# Fitting a nanobody to a mixed surface on a bacterial cupin

This site on a bacterial cupin type-1 domain-containing protein mixes greasy and polar chemistry. Leucines, a proline and a tyrosine lie among aspartates and exposed backbone, spread over strands and loops. A binder has to cover the nonpolar parts without stranding polar groups that would otherwise pair with water.

Target sequence: MSVPTRHESEVEALDLPGRRLQWLVNNGGIAAAHCSVCRILVAPGDKVSPAHSHPNGEEVIYIMSGSGRVLVAGEVAPVSAGSVVLFPKGAIHMLHNTSAVEMEVVCFFAPPTGLDNYVTHEGVDFPD

Starting nanobody: EVQLVESGGGLVQAGGSLRLSCVASGITSSLNAMAWYRQPPGNERDWVATIFFGGTSYADSVKGRFTVSRDNAKNTLYLQMNSLEPEDTATYYCWDLVREIWGQGTLVTVSS

All structures and effects here come from a structure prediction model, and real binding may differ. Residues are numbered sequentially along each chain, without an antibody numbering scheme.

At the start, the binder's CDR2 makes most of the contact. Its T50 hydrogen-bonds to the backbone of target D15, while its F52 and F53 cover hydrophobic side chains. Framework W47 rests against target D15, and CDR3 residues L97 and V98 meet target L115. Each step modifies the running best, initially this design, and is compared with it.

## Step 1: T50H, F52W and E100Q

Besides its hydrogen bond, binder T50 touches target D15 and L16. Binder F52 lies against target L16, P17, L115 and Y118, and binder E100 grazes target N27. With all three replaced, the nanobody is predicted to bind more weakly, and the variant is dropped. The model cannot place it reliably. Histidine and tryptophan may crowd the center of the interface, but no single replacement can be blamed.

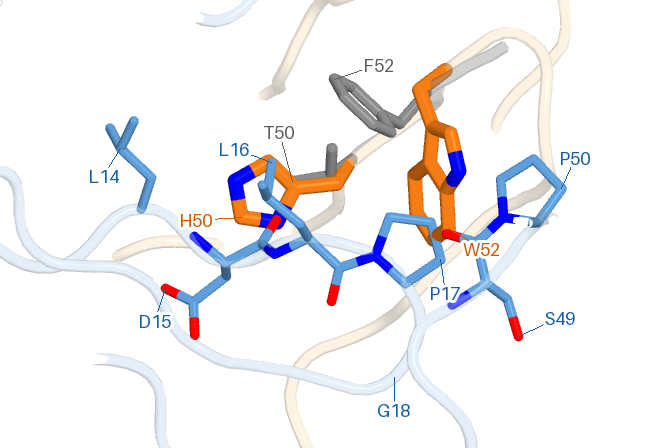
F52W and T50H near target D15, L16 and P17, with the variant laid onto the earlier pose, old side chains in gray, new ones in orange and target residues in blue. In every panel, a dashed line is a polar contact in that particular model; the text follows the consensus of the predictions, so the two can differ.

## Step 2: S57A

Binder S57, in CDR2, makes only glancing contact with target D15, L16 and P17. Removing its hydroxyl is predicted to be harmful, so serine stays. No dependable pose emerges, and such faint original contacts do not explain the loss.

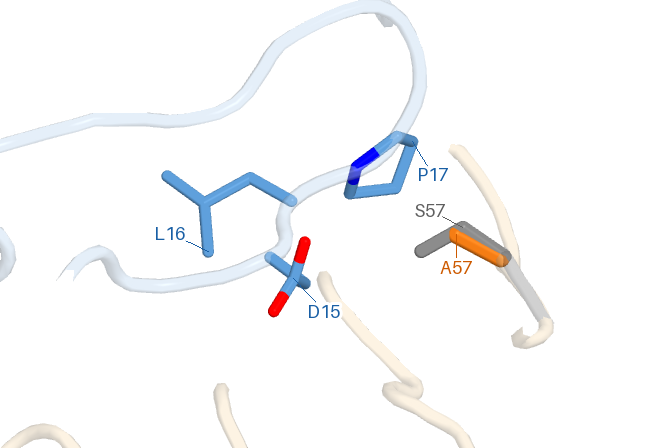
S57A, overlaid on the earlier pose, beside target D15, L16 and P17.

## Step 3: L97E

Binder L97 pairs its hydrocarbon side chain with target L115. The glutamate variant is predicted to bind more weakly and is set aside. Its placement is uncertain, but a carboxylate probably pays to shed water beside a leucine that offers nothing in return.

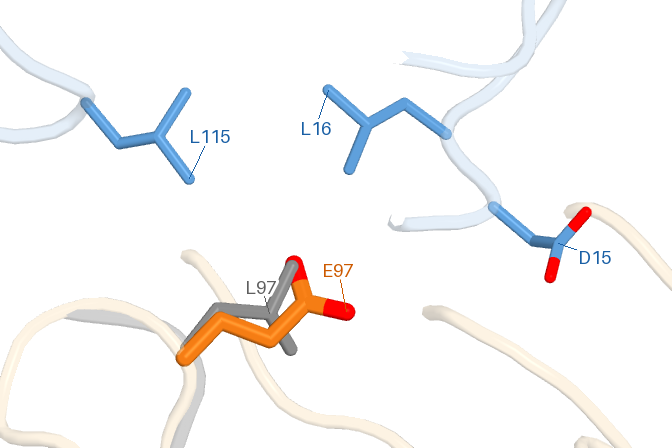
L97E, superimposed on the earlier pose, with target D15, L16 and L115.

## Step 4: G55T

Binder G55, in CDR2, just brushes target P17. Threonine here is predicted to be harmless but brings no gain, and glycine remains. The variant has no trustworthy pose, so whether the added side chain reaches the proline is unknown.

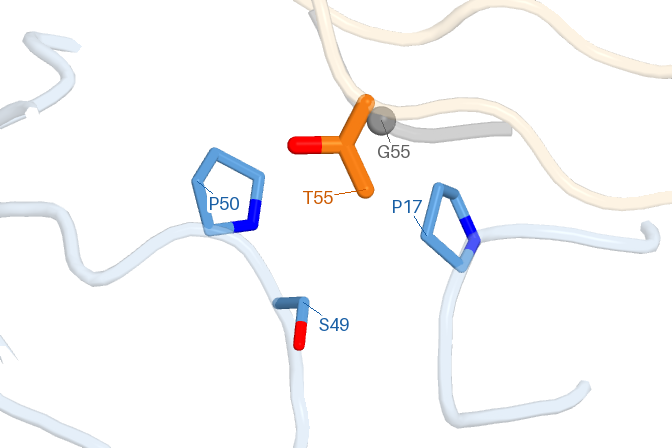
G55T near target P17, S49 and P50.

## Step 5: F52Y

The ring of binder F52 sits among target L16, P17, L115 and Y118. Adding a hydroxyl is predicted to be harmful, and the replacement is not kept. The model settles on no clear arrangement. These largely nonpolar surroundings may offer the hydroxyl neither room nor a partner.

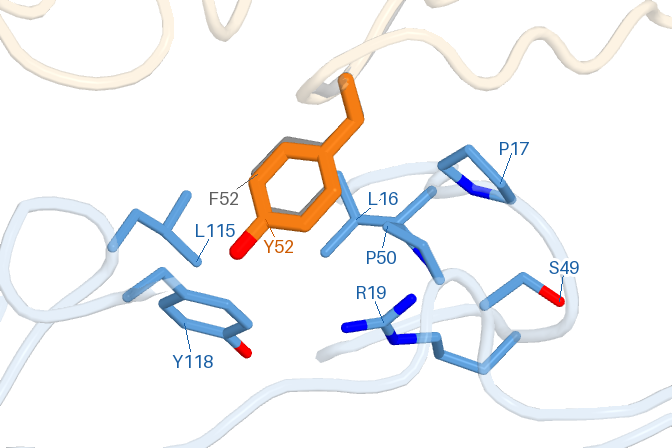
F52Y, laid onto the earlier pose, among target L16, P17, L115 and Y118.

## Step 6: F52I

Isoleucine puts a branched aliphatic group where the same binder ring meets target L16, P17, L115 and Y118. This variant is predicted to bind more weakly, so F52 stays. Again the pose is unresolved. Since tyrosine also loses ground, the position seems to need phenylalanine's particular shape as well as its nonpolar character.

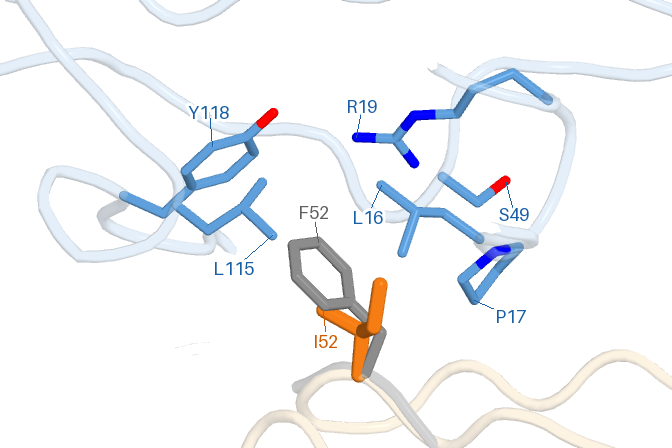
F52I, overlaid on the earlier pose, with target L16, P17, L115 and Y118.

## Step 7: V98I and E100R

In the binder's CDR3, V98 touches target L115 and E100 only skims target N27. The double variant is predicted to bind more tightly and becomes the running best.

I98 keeps the contact with target L115 and extends to D116. R100 lies along target N27 and hydrogen-bonds to its backbone, while binder T50 loses its packing against target D15 and L16. Greater reach in CDR3 plausibly accounts for the gain, though the two contributions cannot be separated.

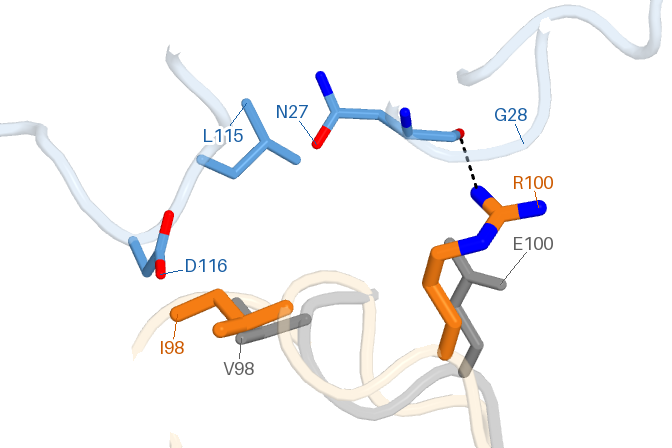
V98I and E100R with target N27, G28, L115 and D116.

## Step 8: F53R

Binder F53 rests against target Y118 and T120. Arginine in its place is predicted to be very harmful and is discarded. With no reliable pose, the cause is a guess: a flexible, charged side chain may be costly on a patch that suits a neutral ring.

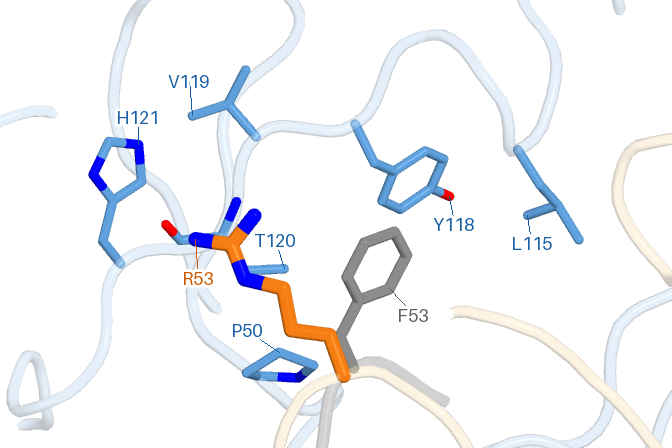
F53R, superimposed on the earlier pose, near target L115, Y118 and T120.

## Step 9: G55D and L97I

Binder G55 is at the edge of target P17, and binder L97 is against target L115. Predicted binding is about the same after both replacements, and neither is carried forward.

D55 contacts target P17 and P50 and hydrogen-bonds to S49. I97 gives up target L115 and only grazes L14 and L16. A gain in CDR2 may be canceling a loss in CDR3, though neither replacement is tested alone.

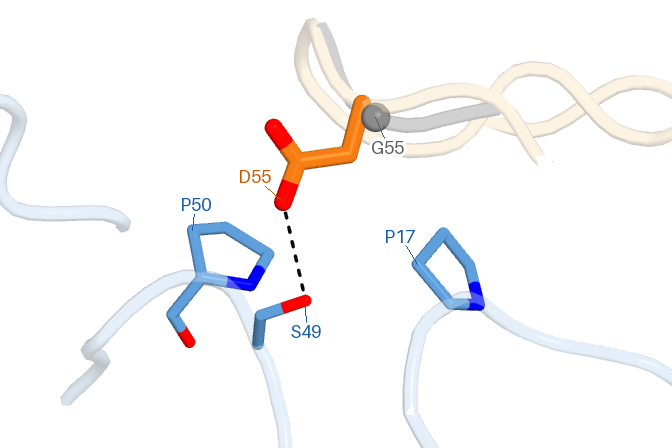
G55D beside target P17, S49 and P50.

## Step 10: F53Y

Tyrosine adds a hydroxyl to binder F53, whose ring covers target Y118 and T120. The nanobody is now predicted to bind much more tightly, and this design becomes the running best.

Y53 retains both contacts and gains a hydrogen bond to the backbone of target L115. The ring probably holds the hydroxyl in position for that partner, adding a polar link without sacrificing packing. The same addition is unfavorable at binder position 52, so a hydroxyl's value appears to depend on its surroundings.

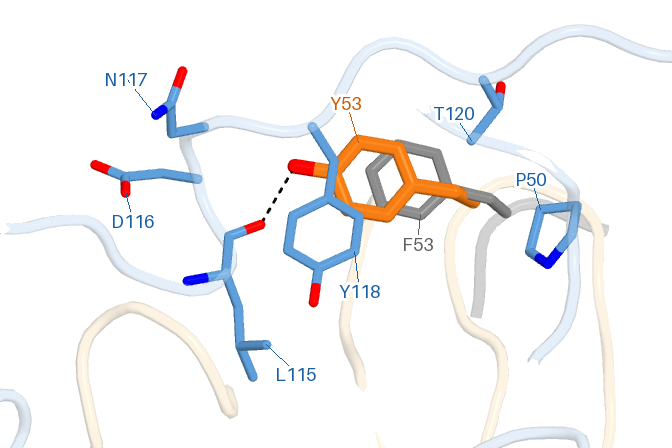
F53Y with target L115, Y118 and T120.

## Step 11: Y53G and S57T

Binder Y53 bonds to the backbone of target L115 and covers Y118 and T120, while binder S57 lightly touches target D15, L16 and P17. Together the replacements are predicted to be harmless, with no advantage, so the running best stands.

G53 has only faint contact with target T120 and E122, whereas T57 sits firmly against target L16 and P17. Threonine's added methyl may compensate, but the contacts do not fully explain why losing the tyrosine costs so little.

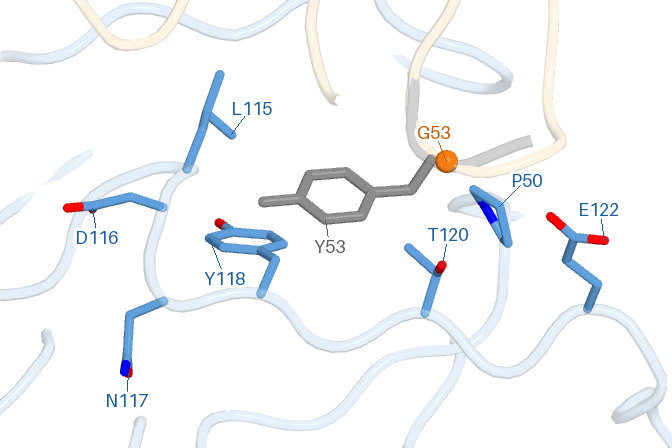
Y53G near target L115, Y118, T120 and E122.

## Step 12: S57L

Leucine brings a bulky hydrophobic group to binder S57, at the fringe of target D15, L16 and P17. The variant is predicted to bind far more weakly and is rejected. It cannot be placed with confidence. Leucine may be too large here, although size alone would not explain the earlier loss with alanine.

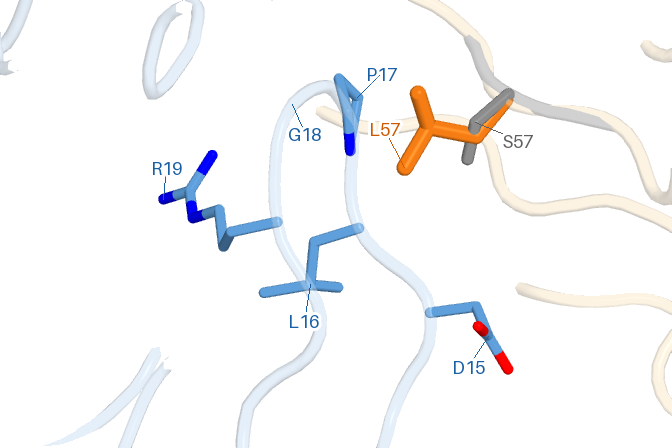
S57L, laid onto the earlier pose, beside target D15, L16 and P17.

## Step 13: S29A

Binder S29, in CDR1, has no persistent contact with the target. Alanine leaves predicted binding essentially unchanged and is not adopted. It makes no lasting contact either, consistent with a position outside the interface.

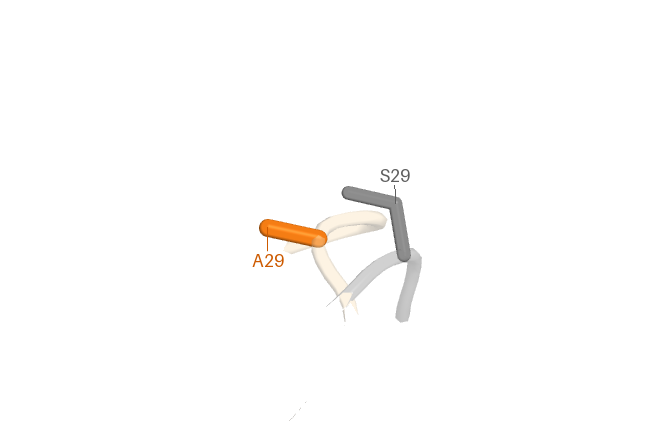
S29A, with no target residue close enough to be drawn.

## Step 14: S30N and Y53F

Binder S30 has no stable target contact, while binder Y53 touches target Y118 and T120 and bonds to the L115 backbone. This pair is predicted to be strongly harmful, and both original residues stay.

N30 remains out of contact. F53 still covers target Y118 and T120, but the hydrogen bond is gone. Because this reverses step 10, the missing hydroxyl is the likely cause, although an effect of S30N cannot be excluded.

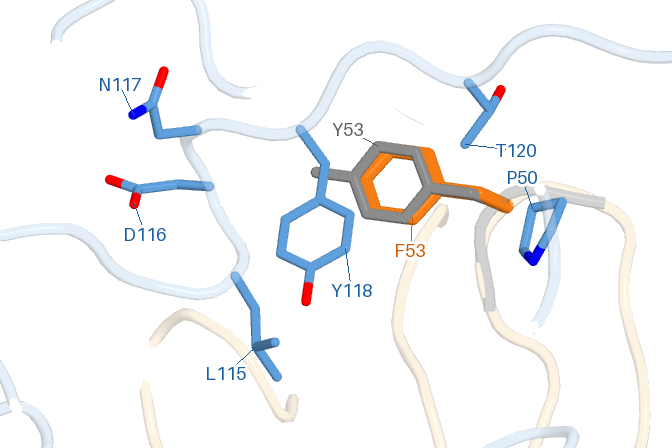
Y53F with target L115, Y118 and T120.

## Step 15: T28G, S29A and G55A

Binder T28 and S29 make no sustained contact with the target, and binder G55 brushes target P17. With these three replacements the design is predicted to bind more tightly, and it takes over as the running best.

G28 and A29 stay out of contact, while the methyl of A55 settles against target P17. That small nonpolar contact is a plausible source of the gain, and S29A alone is neutral. However, T28G could act through the shape of CDR1, so the credit remains with the combination.

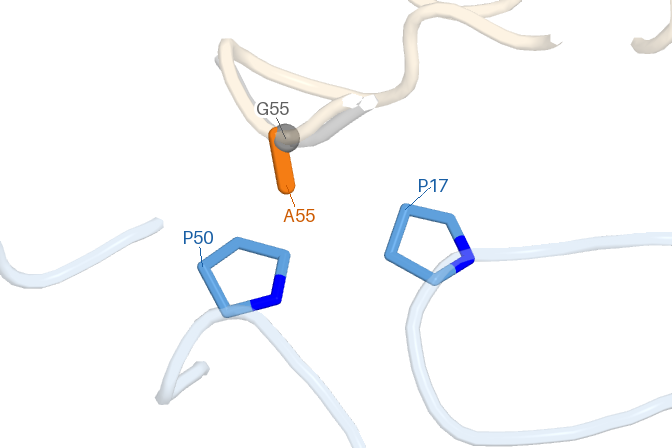
G55A next to target P17 and P50.

## Step 16: F52I, S57V and I98F

In the running best, binder F52 contacts target L16, P17, P50, L115 and Y118. Binder S57 touches target P17, and binder I98 meets target L115 and D116. The triple variant is predicted to bind much more weakly and goes no further.

No convincing pose results. F52I is already unfavorable alone and probably contributes, while the effects of valine and the larger CDR3 residue remain unresolved.

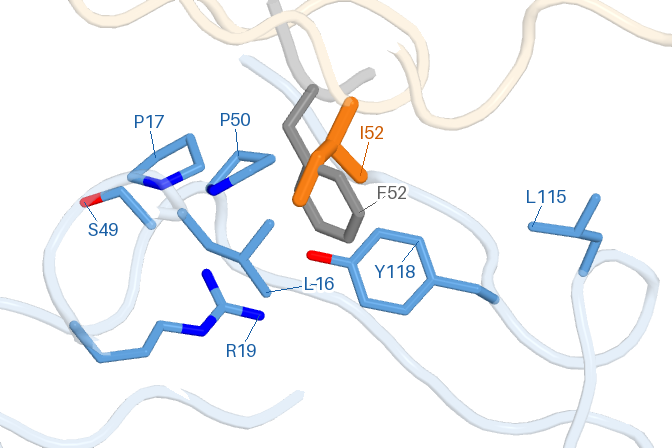
F52I among target L16, P17, P50, L115 and Y118.

## Step 17: F52I, Y53G and R100K

Binder F52 and Y53 together span target L16, P17, P50, L115, Y118 and T120, with Y53 bonded to the L115 backbone. Binder R100 lies against target N27. Replacing all three is predicted to be severely harmful, leaving the running best in place.

The pose shifts. I52 holds only target P17 and Y118, G53 skims target T120 and E122, and K100 hydrogen-bonds to the backbone of target N27. Losing both rings probably strips away too much packing for that bond to offset, though no replacement is isolated here.

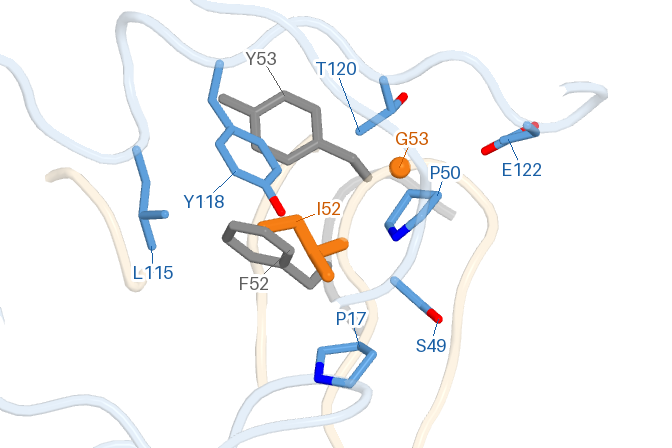
F52I and Y53G with target P17, L115, Y118, T120 and E122.

## Step 18: R100H

Binder R100 rests along target N27. With histidine there, the nanobody is predicted to bind more weakly, so arginine is retained. H100 scarcely reaches target N27. Like the starting glutamate, it is shorter than arginine, which suggests that reach matters here, though charge may also play a part.

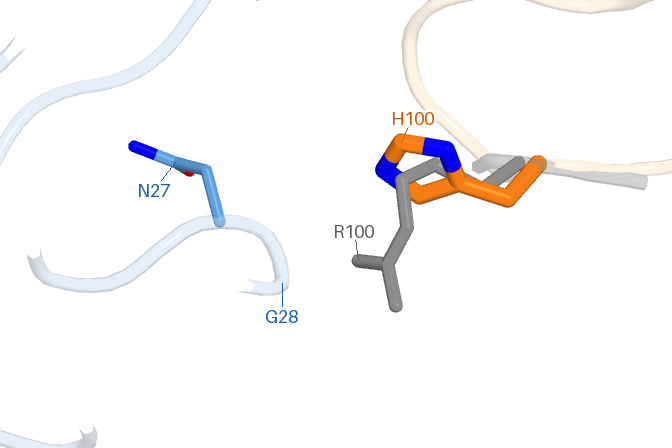
R100H near target N27 and G28.

## What the predictions favor at this site

The best design overall is the one from step 15, carrying T28G, S29A, F53Y, G55A, V98I and E100R. It is predicted to bind much more tightly than the start, with moderate confidence in the modeled interface.

Final nanobody: EVQLVESGGGLVQAGGSLRLSCVASGIGASLNAMAWYRQPPGNERDWVATIFYGATSYADSVKGRFTVSRDNAKNTLYLQMNSLEPEDTATYYCWDLIRRIWGQGTLVTVSS

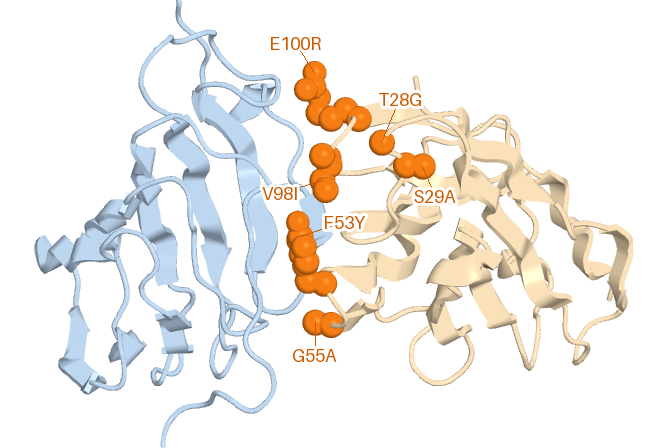
The whole final complex, with the target in pale blue, the binder in pale orange and side chains that differ from the start as orange spheres.

The predictions favor an aromatic center in CDR2. Binder position 52 prefers phenylalanine against target L16, P17, P50, L115 and Y118. Position 53 does best with tyrosine, which covers target Y118 and T120 and bonds to the L115 backbone, although glycine is tolerated alongside S57T. Binder W47 and T50 hold target D15, the latter through a backbone hydrogen bond, but neither is varied alone.

Around target P17, the favored design has small residues, alanine at binder position 55 and serine at 57. In CDR3 it has leucine at 97 against target L14 and L115, isoleucine at 98 against target L115 and D116, and a long arginine at 100 reaching target N27. The CDR1 positions tested make no steady contact.

The predictions argue against tyrosine or isoleucine at binder position 52, arginine or a return to phenylalanine at 53, alanine or leucine at 57, glutamate at 97 and histidine at 100. Overall, they favor closely fitted nonpolar side chains over the target's leucines and prolines, with polar groups placed where they can reach its backbone.